The target is a DUF5640 domain-containing protein from Flavobacteriaceae: MNKTLILILTLLPLISFGQHLKYCESAKQVESYLSGQWRENNAESKTVYKYWFTKGKGHLSESEISENGEELIELEVQPFVEIIKYDGGFKIKFIYQYETWISELKYLNSSKLVLKRNGVETEFYKLYK

The starting design is an antibody Fv: VH: QVQLQESGPGLVKPSETLSLTCTVSGFSLDVGTFHWVRQAPGKGLEWLGVIFSTGSTLYNTPFTSRLTISVDTSKNQFSLKLSSVTAADTAVYYCARVGDEGKIHWGQGTLVTVSS VL: EIVLTQSPDFQSVTPKEKVTITCRASQSVRNYLHWYQQKPDQSPKLLIKHANTLQSGIPSRFSGSGSGTDFTLTINSLEAEDAATYYCQQFYSRITTFGQGTKLEIK

Computed backbone of the complex, before any changes:
């Protein structure tokens, strides 16, 4: 938050100083920012989460960073995702074959994602390479 | 309360199409994933396939050419069609729904016998 | 295809004793594994989800443990009503599979 205030990286149409979800008015804007690869901001995590959207359908794949750090090994888990707009925000529905849940979208910009489920917030940072 | 009920013919002739319907009460078909599982007499459980609330389907490899799973939202039903059946397709057929937090509801099962 | 192998295939057990049933996966399924109970002429019943999470309404004598490739279902102080066939199921891959089953009989 404070770093984005510092004139650093308003590289994108995120022209606000503050809560970026304030300026995501549509599911399409959420889809645009969410698309790409993300890693949990947790040193223990080796999972990379990739989101992409085609023709109104959202997709998620999970990969693990290999032992030597040089490869992504895609897992067989292939859920669908849906962006749900509600009064004052967005939620993301995750649809696995034998599990479905909803997370509250707490924060999203071009580099940071925060999801909340069952009272627990999880922070992710975007991978650009 | 959520209930699933299988219905369809109990006897199907070889080479014909086995057709079953699962009627769901207590939930809309636009929430969850909807599965067909079968069990041959005296054997274990065999997963056939799923239809997602998005309308997408996945079928177990041996069934990709013969199996169709579909949904009728106006009747709150999802269906199985298995073409070109043989005696090996004789089984109890279960429908199941997976909902929020991985809760699973099963139908009671229906025996389908493939015999001439 | 991910193969699940249960052990034992069959066990005759005395009431009040501890029973352990194992499920080994041919490759890691992380914690994407369920345990079911099936009594004769009944549909399967979910006991344990995600390897170790007990379903609501299931007696606390049931528990699950393990991750990756090796999983265990435990019944502490077996009751006569626990006579059934038990299945593990993985839902890690696109093609969901079940173990072959473990039949428990009460002696």
């Amino acid at each position: 938050m404070n770093k984005t205030l510092i004139l650093i990286l308003t590289l994108l149409p995120l022209i606000s100083f503050g809560q970026h979800l304030k300026y995501c008015e549509s599911a399409k804007q959420v889809e645009s920012y969410l698309s790409g690869q993300w890693r949990e901001n947790n040193a223990e995590s080796k999972t990379v989460y990739k989101y992409w959207f085609t023709k109104g359908k959202g997709h998620l794949s999970e990969s693990e960073i290999s032992e030597n750090g040089e490869e992504l090994i895609e897992l067989e888990v292939q859920p669908f995702v849906e962006i749900i707009k509600y009064d004052g925000g967005f939620k993301i529905k995750f649809i696995y074959q034998y599990e479905t849940w909803i997370s509250e979208l707490k924060y999203l910009n071009s580099s940071k994602l925060v999801l909340k489920r069952n009272g627990v917030e999880t922070e992710f940072y975007k991978l650009y390479k | 309360q959520v209930q699933l009920q299988e219905s369809g013919p109990g006897l199907v002739k070889p080479s014909e199409t086995l057709s079953l319907t699962c009627t769901v009460s207590g939930f809309s078909l636009d929430v969850g994933t909807f599965h067909w599982v079968r069990q041959a007499p005296g054997k274990g459980l065999e997963w056939l396939g799923v239809i997602f609330s998005t309308g997408s389907t996945l079928y177990n490899t041996p069934f990709t050419s013969r199996l169709t799973i579909s949904v009728d939202t106006s009747k709150n039903q999802f269906s199985l069609k298995l073409s070109s059946v043989t005696a090996a397709d004789t089984a109890v057929y279960y429908c199941a729904r997976v909902g929020d937090e991985g809760k699973i509801h099963w139908g009671q099962g229906t025996l389908v016998t493939v015999s001439s | 295809e991910i193969v699940l192998t249960q052990s034992p295939d069959f066990q005759s057990v005395t009431p009040k004793e501890k029973v352990t049933i194992t499920c080994r996966a041919s490759q890691s399924v992380r914690n994407y594994l369920h345990w079911y109970q099936q009594k004769p002429d009944q549909s399967p019943k979910l006991l344990i989800k995600h390897a170790n999470t007990l379903q609501s309404g299931i007696p606390s004598r049931f528990s699950g443990s393990g991750s990756g490739t090796d999983f265990t279902l435990t019944i502490n102080s077996l009751e006569a009503e626990d006579a059934a066939t038990y299945y593990c199921q993985q839902f890690y891959s696109r093609i969901t599979t079940f173990g072959q089953g473990t039949k428990l009989e009460i002696k």

The site centers on a target loop carrying Gln97 and Tyr98. Antibody residues are marked HC (heavy chain) or LC (light chain) and numbered sequentially along each chain; unmarked residues are the target's. Tyr98 sits among HC His35, HC Val98, HC Ile104, LC Gln89, LC Phe91 and LC Thr96, while HC Thr33 and HC His35 hydrogen-bond to the Gln97 backbone. Around this center, CDR-H2 covers Phe80 on a strand, CDR-H3 reaches Thr100 and Arg117, and the light chain meets the loop from Leu75 to Val77. All structures here are modelled, and the effects on binding are predicted from them rather than measured.

The first candidate, HC Thr33Ala/Ser56Arg, is predicted to bind worse than the starting design. Alanine lacks the hydroxyl that HC Thr33 offers the Gln97 backbone, and arginine puts a long, charged side chain where HC Ser56 rests against Phe80. Either could be responsible, but the candidate has no reliable pose from which to judge.

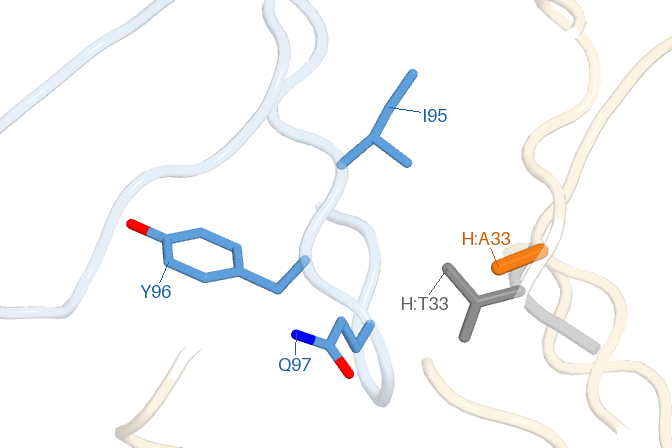
HC Thr33Ala is shown with the old side chain in gray, the new one in orange, and target Ile95, Tyr96 and Gln97 in blue. Throughout, dashed lines are the polar contacts of just the one model drawn; only those that persist from model to model count as bonds in the text.

HC Val98Trp/Asp100Ser also underperforms the starting design in silico. HC Val98 lines the pocket around Tyr98, whereas HC Asp100 only grazes Thr100. The model cannot place this variant with confidence, so crowding of the pocket by tryptophan is only a plausible guess.

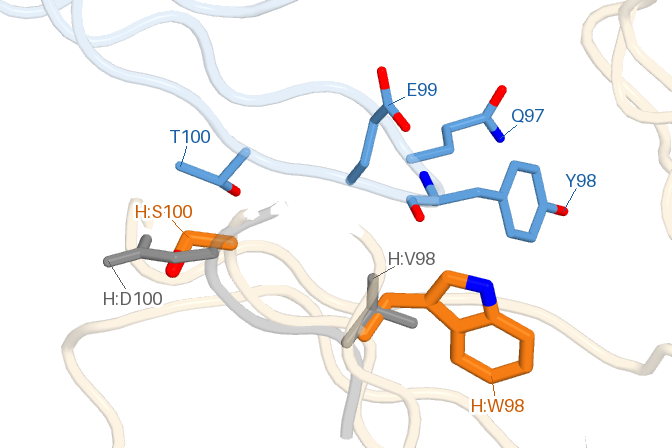
HC Val98Trp/Asp100Ser appears with target Gln97, Tyr98, Glu99 and Thr100.

With HC Phe52Tyr/LC Arg94Lys, the antibody is predicted to bind better, and this becomes the running best. HC Tyr52 keeps the ring's packing against Phe80 and Gln97 while adding a hydroxyl, which may suit that partly polar surface. LC Lys94 retains the backbone hydrogen bond to Gln97 and adds one to Glu76. The two conservative mutations arrive together, so neither can take the credit alone.

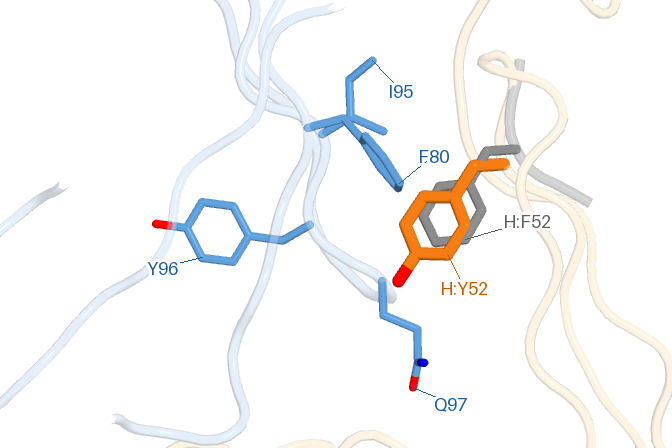
HC Phe52Tyr is shown beside target Phe80, Ile95, Tyr96 and Gln97.

HC Val98Asn/LC Lys49His is far less likely to bind than the running best, by the model. No dependable pose emerges. LC Lys49 is a framework residue without steady target contact, so suspicion falls more naturally on the polar amide replacing valine against the Tyr98 ring, though an indirect framework effect remains possible.

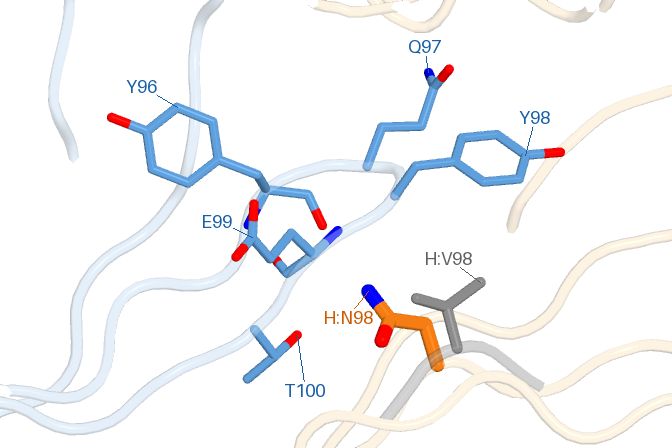
HC Val98Asn is laid onto the earlier design's pose, with target Tyr96 through Thr100.

The pair HC His35Tyr/Tyr52His is predicted to bind much more weakly. HC His35 hydrogen-bonds to both Tyr98 and the Gln97 backbone, a geometry that the longer tyrosine is unlikely to reproduce. At HC position 52, histidine offers Phe80 a smaller, more polar ring. Both explanations rest on the old contacts, since the new pose is uncertain.

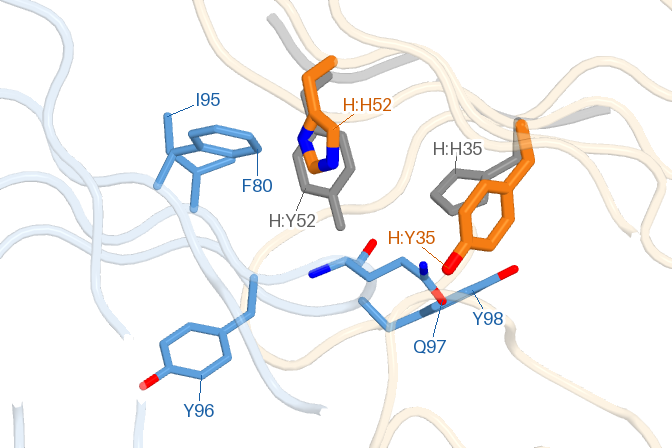
HC His35Tyr/Tyr52His is overlaid on the earlier design's pose, near target Phe80, Gln97 and Tyr98.

HC Tyr52Phe/Val98Pro underperforms the running best in silico. The restored phenylalanine still lies against Phe80 and Gln97, and proline still meets Tyr98. Elsewhere, HC Ser56 leaves Phe80 and LC His50 gains Trp101. These small shifts explain little; the cost may lie in the missing hydroxyl or in proline's constraint on the CDR-H3 backbone.

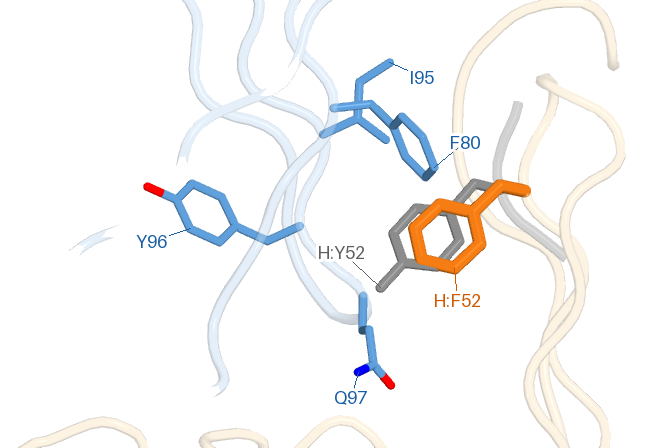
HC Tyr52Phe is drawn with target Phe80, Ile95, Tyr96 and Gln97.

On its own, HC Tyr52Gln is predicted to bind far worse. Glutamine can hydrogen-bond but has no ring to lay against Phe80 and Gln97. Although its contacts cannot be assigned reliably, this single mutation suggests that polarity cannot substitute for a broad aromatic surface here.

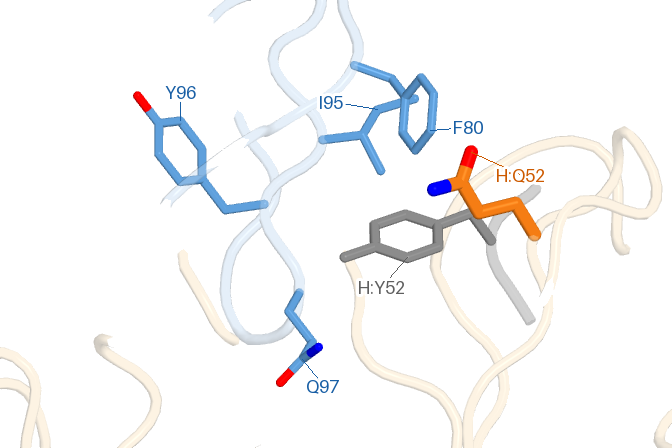
HC Tyr52Gln is placed on the earlier design's pose, beside target Phe80, Ile95, Tyr96 and Gln97.

HC Val31Ile/Asp100Glu outperforms the running best in silico and is carried forward. Each side chain grows by one carbon. Where valine only brushes Lys93, HC Ile31 packs against Lys93, Thr100 and Ile102, and HC Glu100 turns a marginal contact with Thr100 into a backbone hydrogen bond. Further hydrogen bonds join HC Asp30 to Lys93, HC Gly99 to Thr100 and HC Glu101 to Asn118. A closer fit along these strands apparently outweighs the loss of HC His35 packing against Gln97 and of the LC His50 hydrogen bond to Glu99.

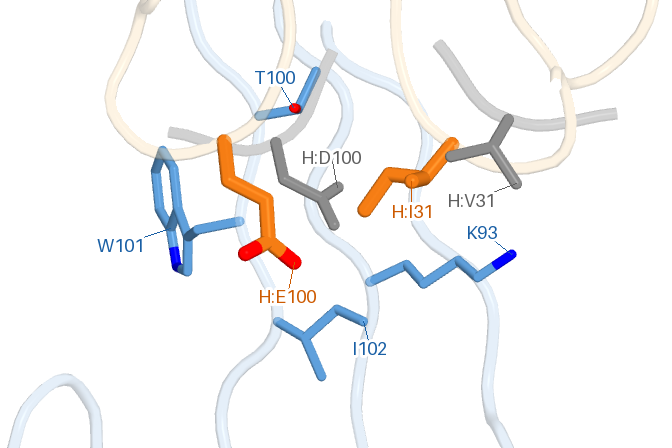
HC Val31Ile/Asp100Glu is shown with target Lys93, Thr100, Trp101 and Ile102.

The candidate HC Thr54Ile/LC Ser93Thr is predicted to bind more tightly and becomes the running best. HC Thr54 lies against Phe80 and Glu82; isoleucine instead meets Phe80 and Lys57, plausibly a good match for an aromatic ring and lysine's hydrocarbon stem. LC Thr93 settles against Glu76, which serine by now scarcely reaches. The pair gains even though HC Glu101 loses its bonds to Thr100, Arg117 and Asn118.

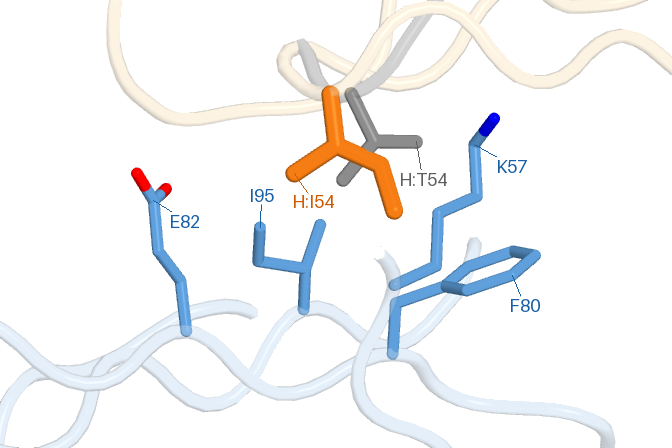
HC Thr54Ile appears among target Lys57, Phe80, Glu82 and Ile95.

LC Thr93Lys leaves predicted binding about the same, so threonine stays. Lysine keeps the contact with Glu76 and adds a salt bridge to it, while HC His35 loses its hydrogen bond to Tyr98. The changes may cancel, or the ion pair may be worth little once its charges give up their water.

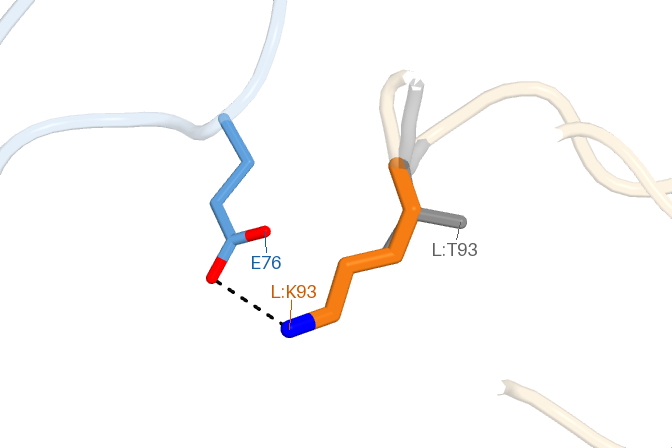
LC Thr93Lys is drawn beside target Glu76.

By the model, HC Glu100Ser/Gly102Phe is much less likely to bind. In the running best, HC Glu100 now only skims Thr100 and Ile102, as HC Gly102 does Tyr98 and Glu99. Such light contacts do not explain the drop, and the variant's pose is unresolved. Phenylalanine may need room, or a backbone shape, that this loop cannot supply.

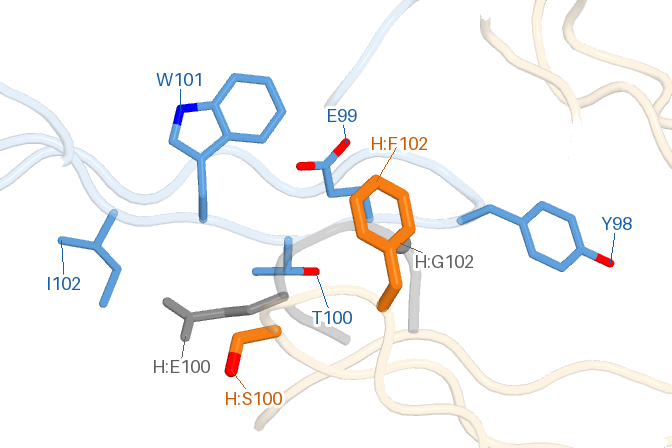
HC Glu100Ser/Gly102Phe is shown with target Tyr98 through Ile102.

HC His35Val is predicted to bind more weakly. Valine cannot make histidine's hydrogen bonds to Tyr98 and the Gln97 backbone, and it hardly reaches Tyr98. Its neighbors shift too: HC Thr33 moves its hydrogen bond to the Tyr96 backbone, and HC Ile31 loses Lys93 and Thr100. New contacts from HC Trp47 and HC Glu100 evidently do not compensate, suggesting that histidine helps position the central target loop.

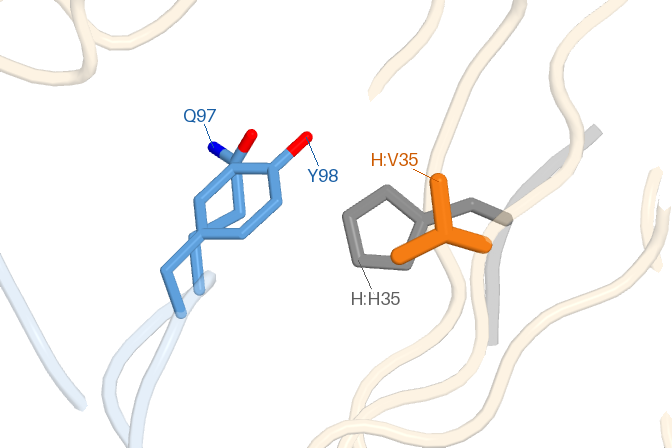
HC His35Val appears next to target Gln97 and Tyr98.

With LC Thr96Ser, the design is predicted to bind better, and the mutation is kept. Threonine presses against Tyr98, while serine, a methyl group smaller, only brushes Gln97 and Tyr98. Elsewhere, HC His35 regains its packing against Gln97, and LC Tyr92 meets Leu75 and hydrogen-bonds to the Glu76 backbone, although LC Thr93 loses Glu76. The extra room may let both target loops settle more comfortably.

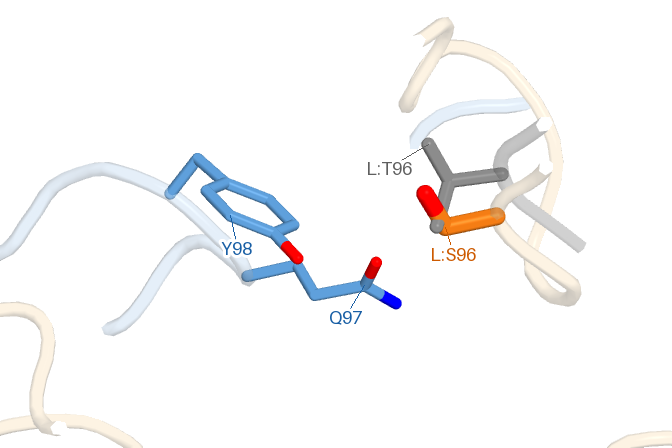
LC Thr96Ser is shown beside target Gln97 and Tyr98.

HC Gly32Leu/Tyr52Trp underperforms by a wide margin in silico. Tryptophan preserves tyrosine's contacts with Phe80, Ile95 and Gln97 and even hydrogen-bonds to the Ile95 backbone. Leucine finds no steady partner where glycine just reaches Ile95 and Thr100. Despite some light-chain gains, HC Ile104 leaves Tyr98, and hydrogen bonds from HC Asp30 to Lys93 and LC Tyr92 to Glu76 disappear. Added bulk at either position could be distorting the wider fit.

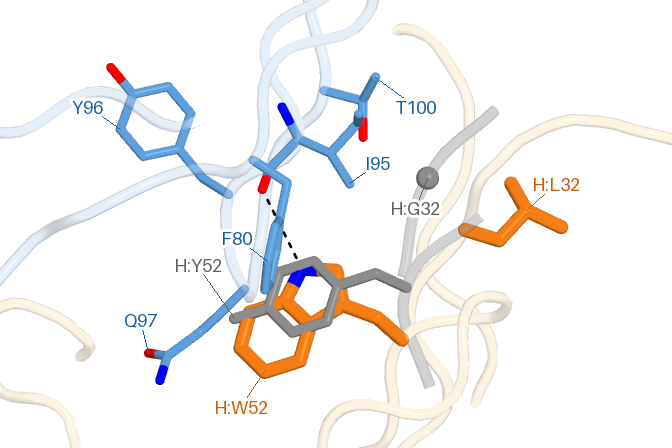
HC Gly32Leu/Tyr52Trp is drawn with target Phe80, Ile95, Gln97 and Thr100.

For LC Gln55Ala, predicted binding is essentially unchanged, and the running best stands. Neither side chain makes lasting contact with the target, consistent with this CDR-L2 position lying outside the interface.

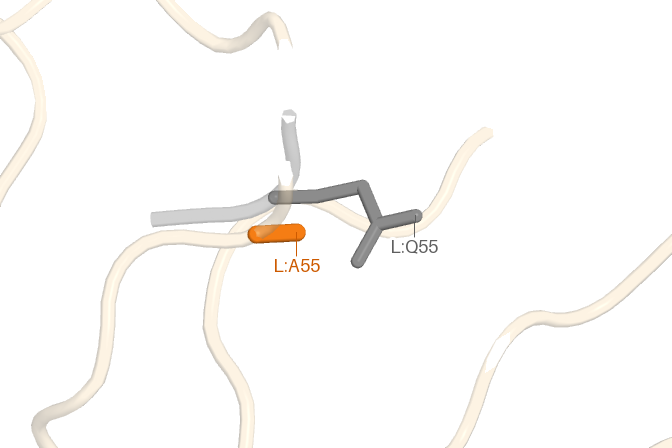
LC Gln55Ala is shown with no target residue close enough to draw.

HC Asp30Ile/Gly99Asp is predicted to bind far worse. HC Ile30 loses aspartate's backbone hydrogen bond to Lys93 and removes a negative charge near that lysine. HC Asp99 puts a carboxylate near Glu99, where glycine has no side chain. HC Trp47 also loses a hydrogen bond to Tyr98, though HC Glu100 and LC His34 gain contacts. Poorer charge matching and reduced loop flexibility are both plausible causes.

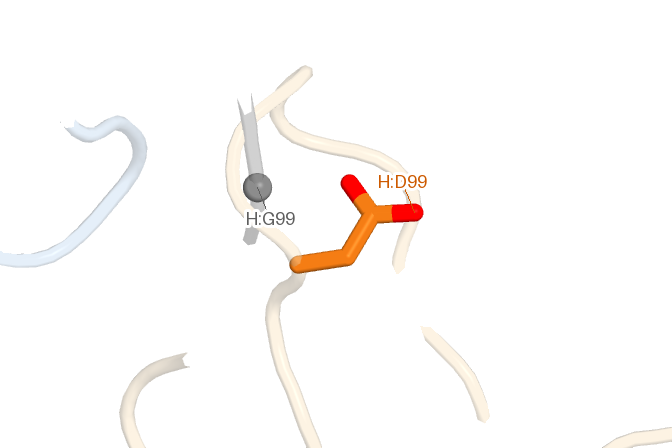
HC Gly99Asp is shown without target residues, none being near enough to draw.

The best design overall carries HC Val31Ile/Phe52Tyr/Thr54Ile/Asp100Glu and LC Ser93Thr/Arg94Lys/Thr96Ser. It is predicted to bind far better than the starting design, and its interface is modelled with confidence.

Its sequence is: VH: QVQLQESGPGLVKPSETLSLTCTVSGFSLDIGTFHWVRQAPGKGLEWLGVIYSIGSTLYNTPFTSRLTISVDTSKNQFSLKLSSVTAADTAVYYCARVGEEGKIHWGQGTLVTVSS VL: EIVLTQSPDFQSVTPKEKVTITCRASQSVRNYLHWYQQKPDQSPKLLIKHANTLQSGIPSRFSGSGSGTDFTLTINSLEAEDAATYYCQQFYTKISTFGQGTKLEIK

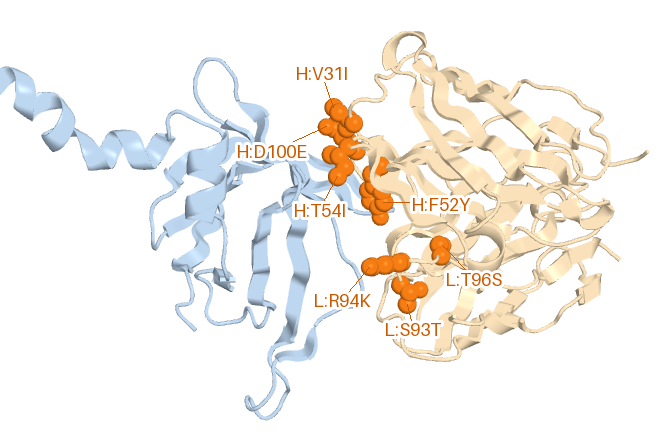
The whole final complex is shown with the target in pale blue, the antibody in pale orange, and side chains that differ from the start as orange spheres.

Against this target, the predictions favor a snug but uncrowded hold on Gln97 and Tyr98. HC Thr33, HC His35, HC Trp47 and LC Gln89 supply hydrogen bonds, while HC Val98, HC Ile104 and LC Phe91 provide nonpolar walls. Single mutations support histidine over valine at HC 35, serine over threonine at LC 96, and aromatic tyrosine over glutamine at HC 52, facing Phe80.

Around that center, they favor modest changes, each supported only as part of a pair: isoleucine at HC 31 toward Lys93 and Ile102, isoleucine at HC 54 toward Lys57 and Phe80, glutamate at HC 100, threonine at LC 93 and lysine at LC 94. In the final model, LC Tyr32, LC Tyr92 and LC Lys94 hold the loop from Leu75 to Gln78, and LC Arg30 pairs with Glu64.

The predictions disfavor candidates that replace HC Val98 with a bulky, polar or rigid residue, alter HC Thr33 and HC Ser56 together, or put larger residues in place of HC Gly32, HC Gly99 or HC Gly102, although all of that evidence also comes from paired mutations. An added salt bridge to Glu76 brings no predicted gain, so a new contact is best judged by what happens to the rest of the interface.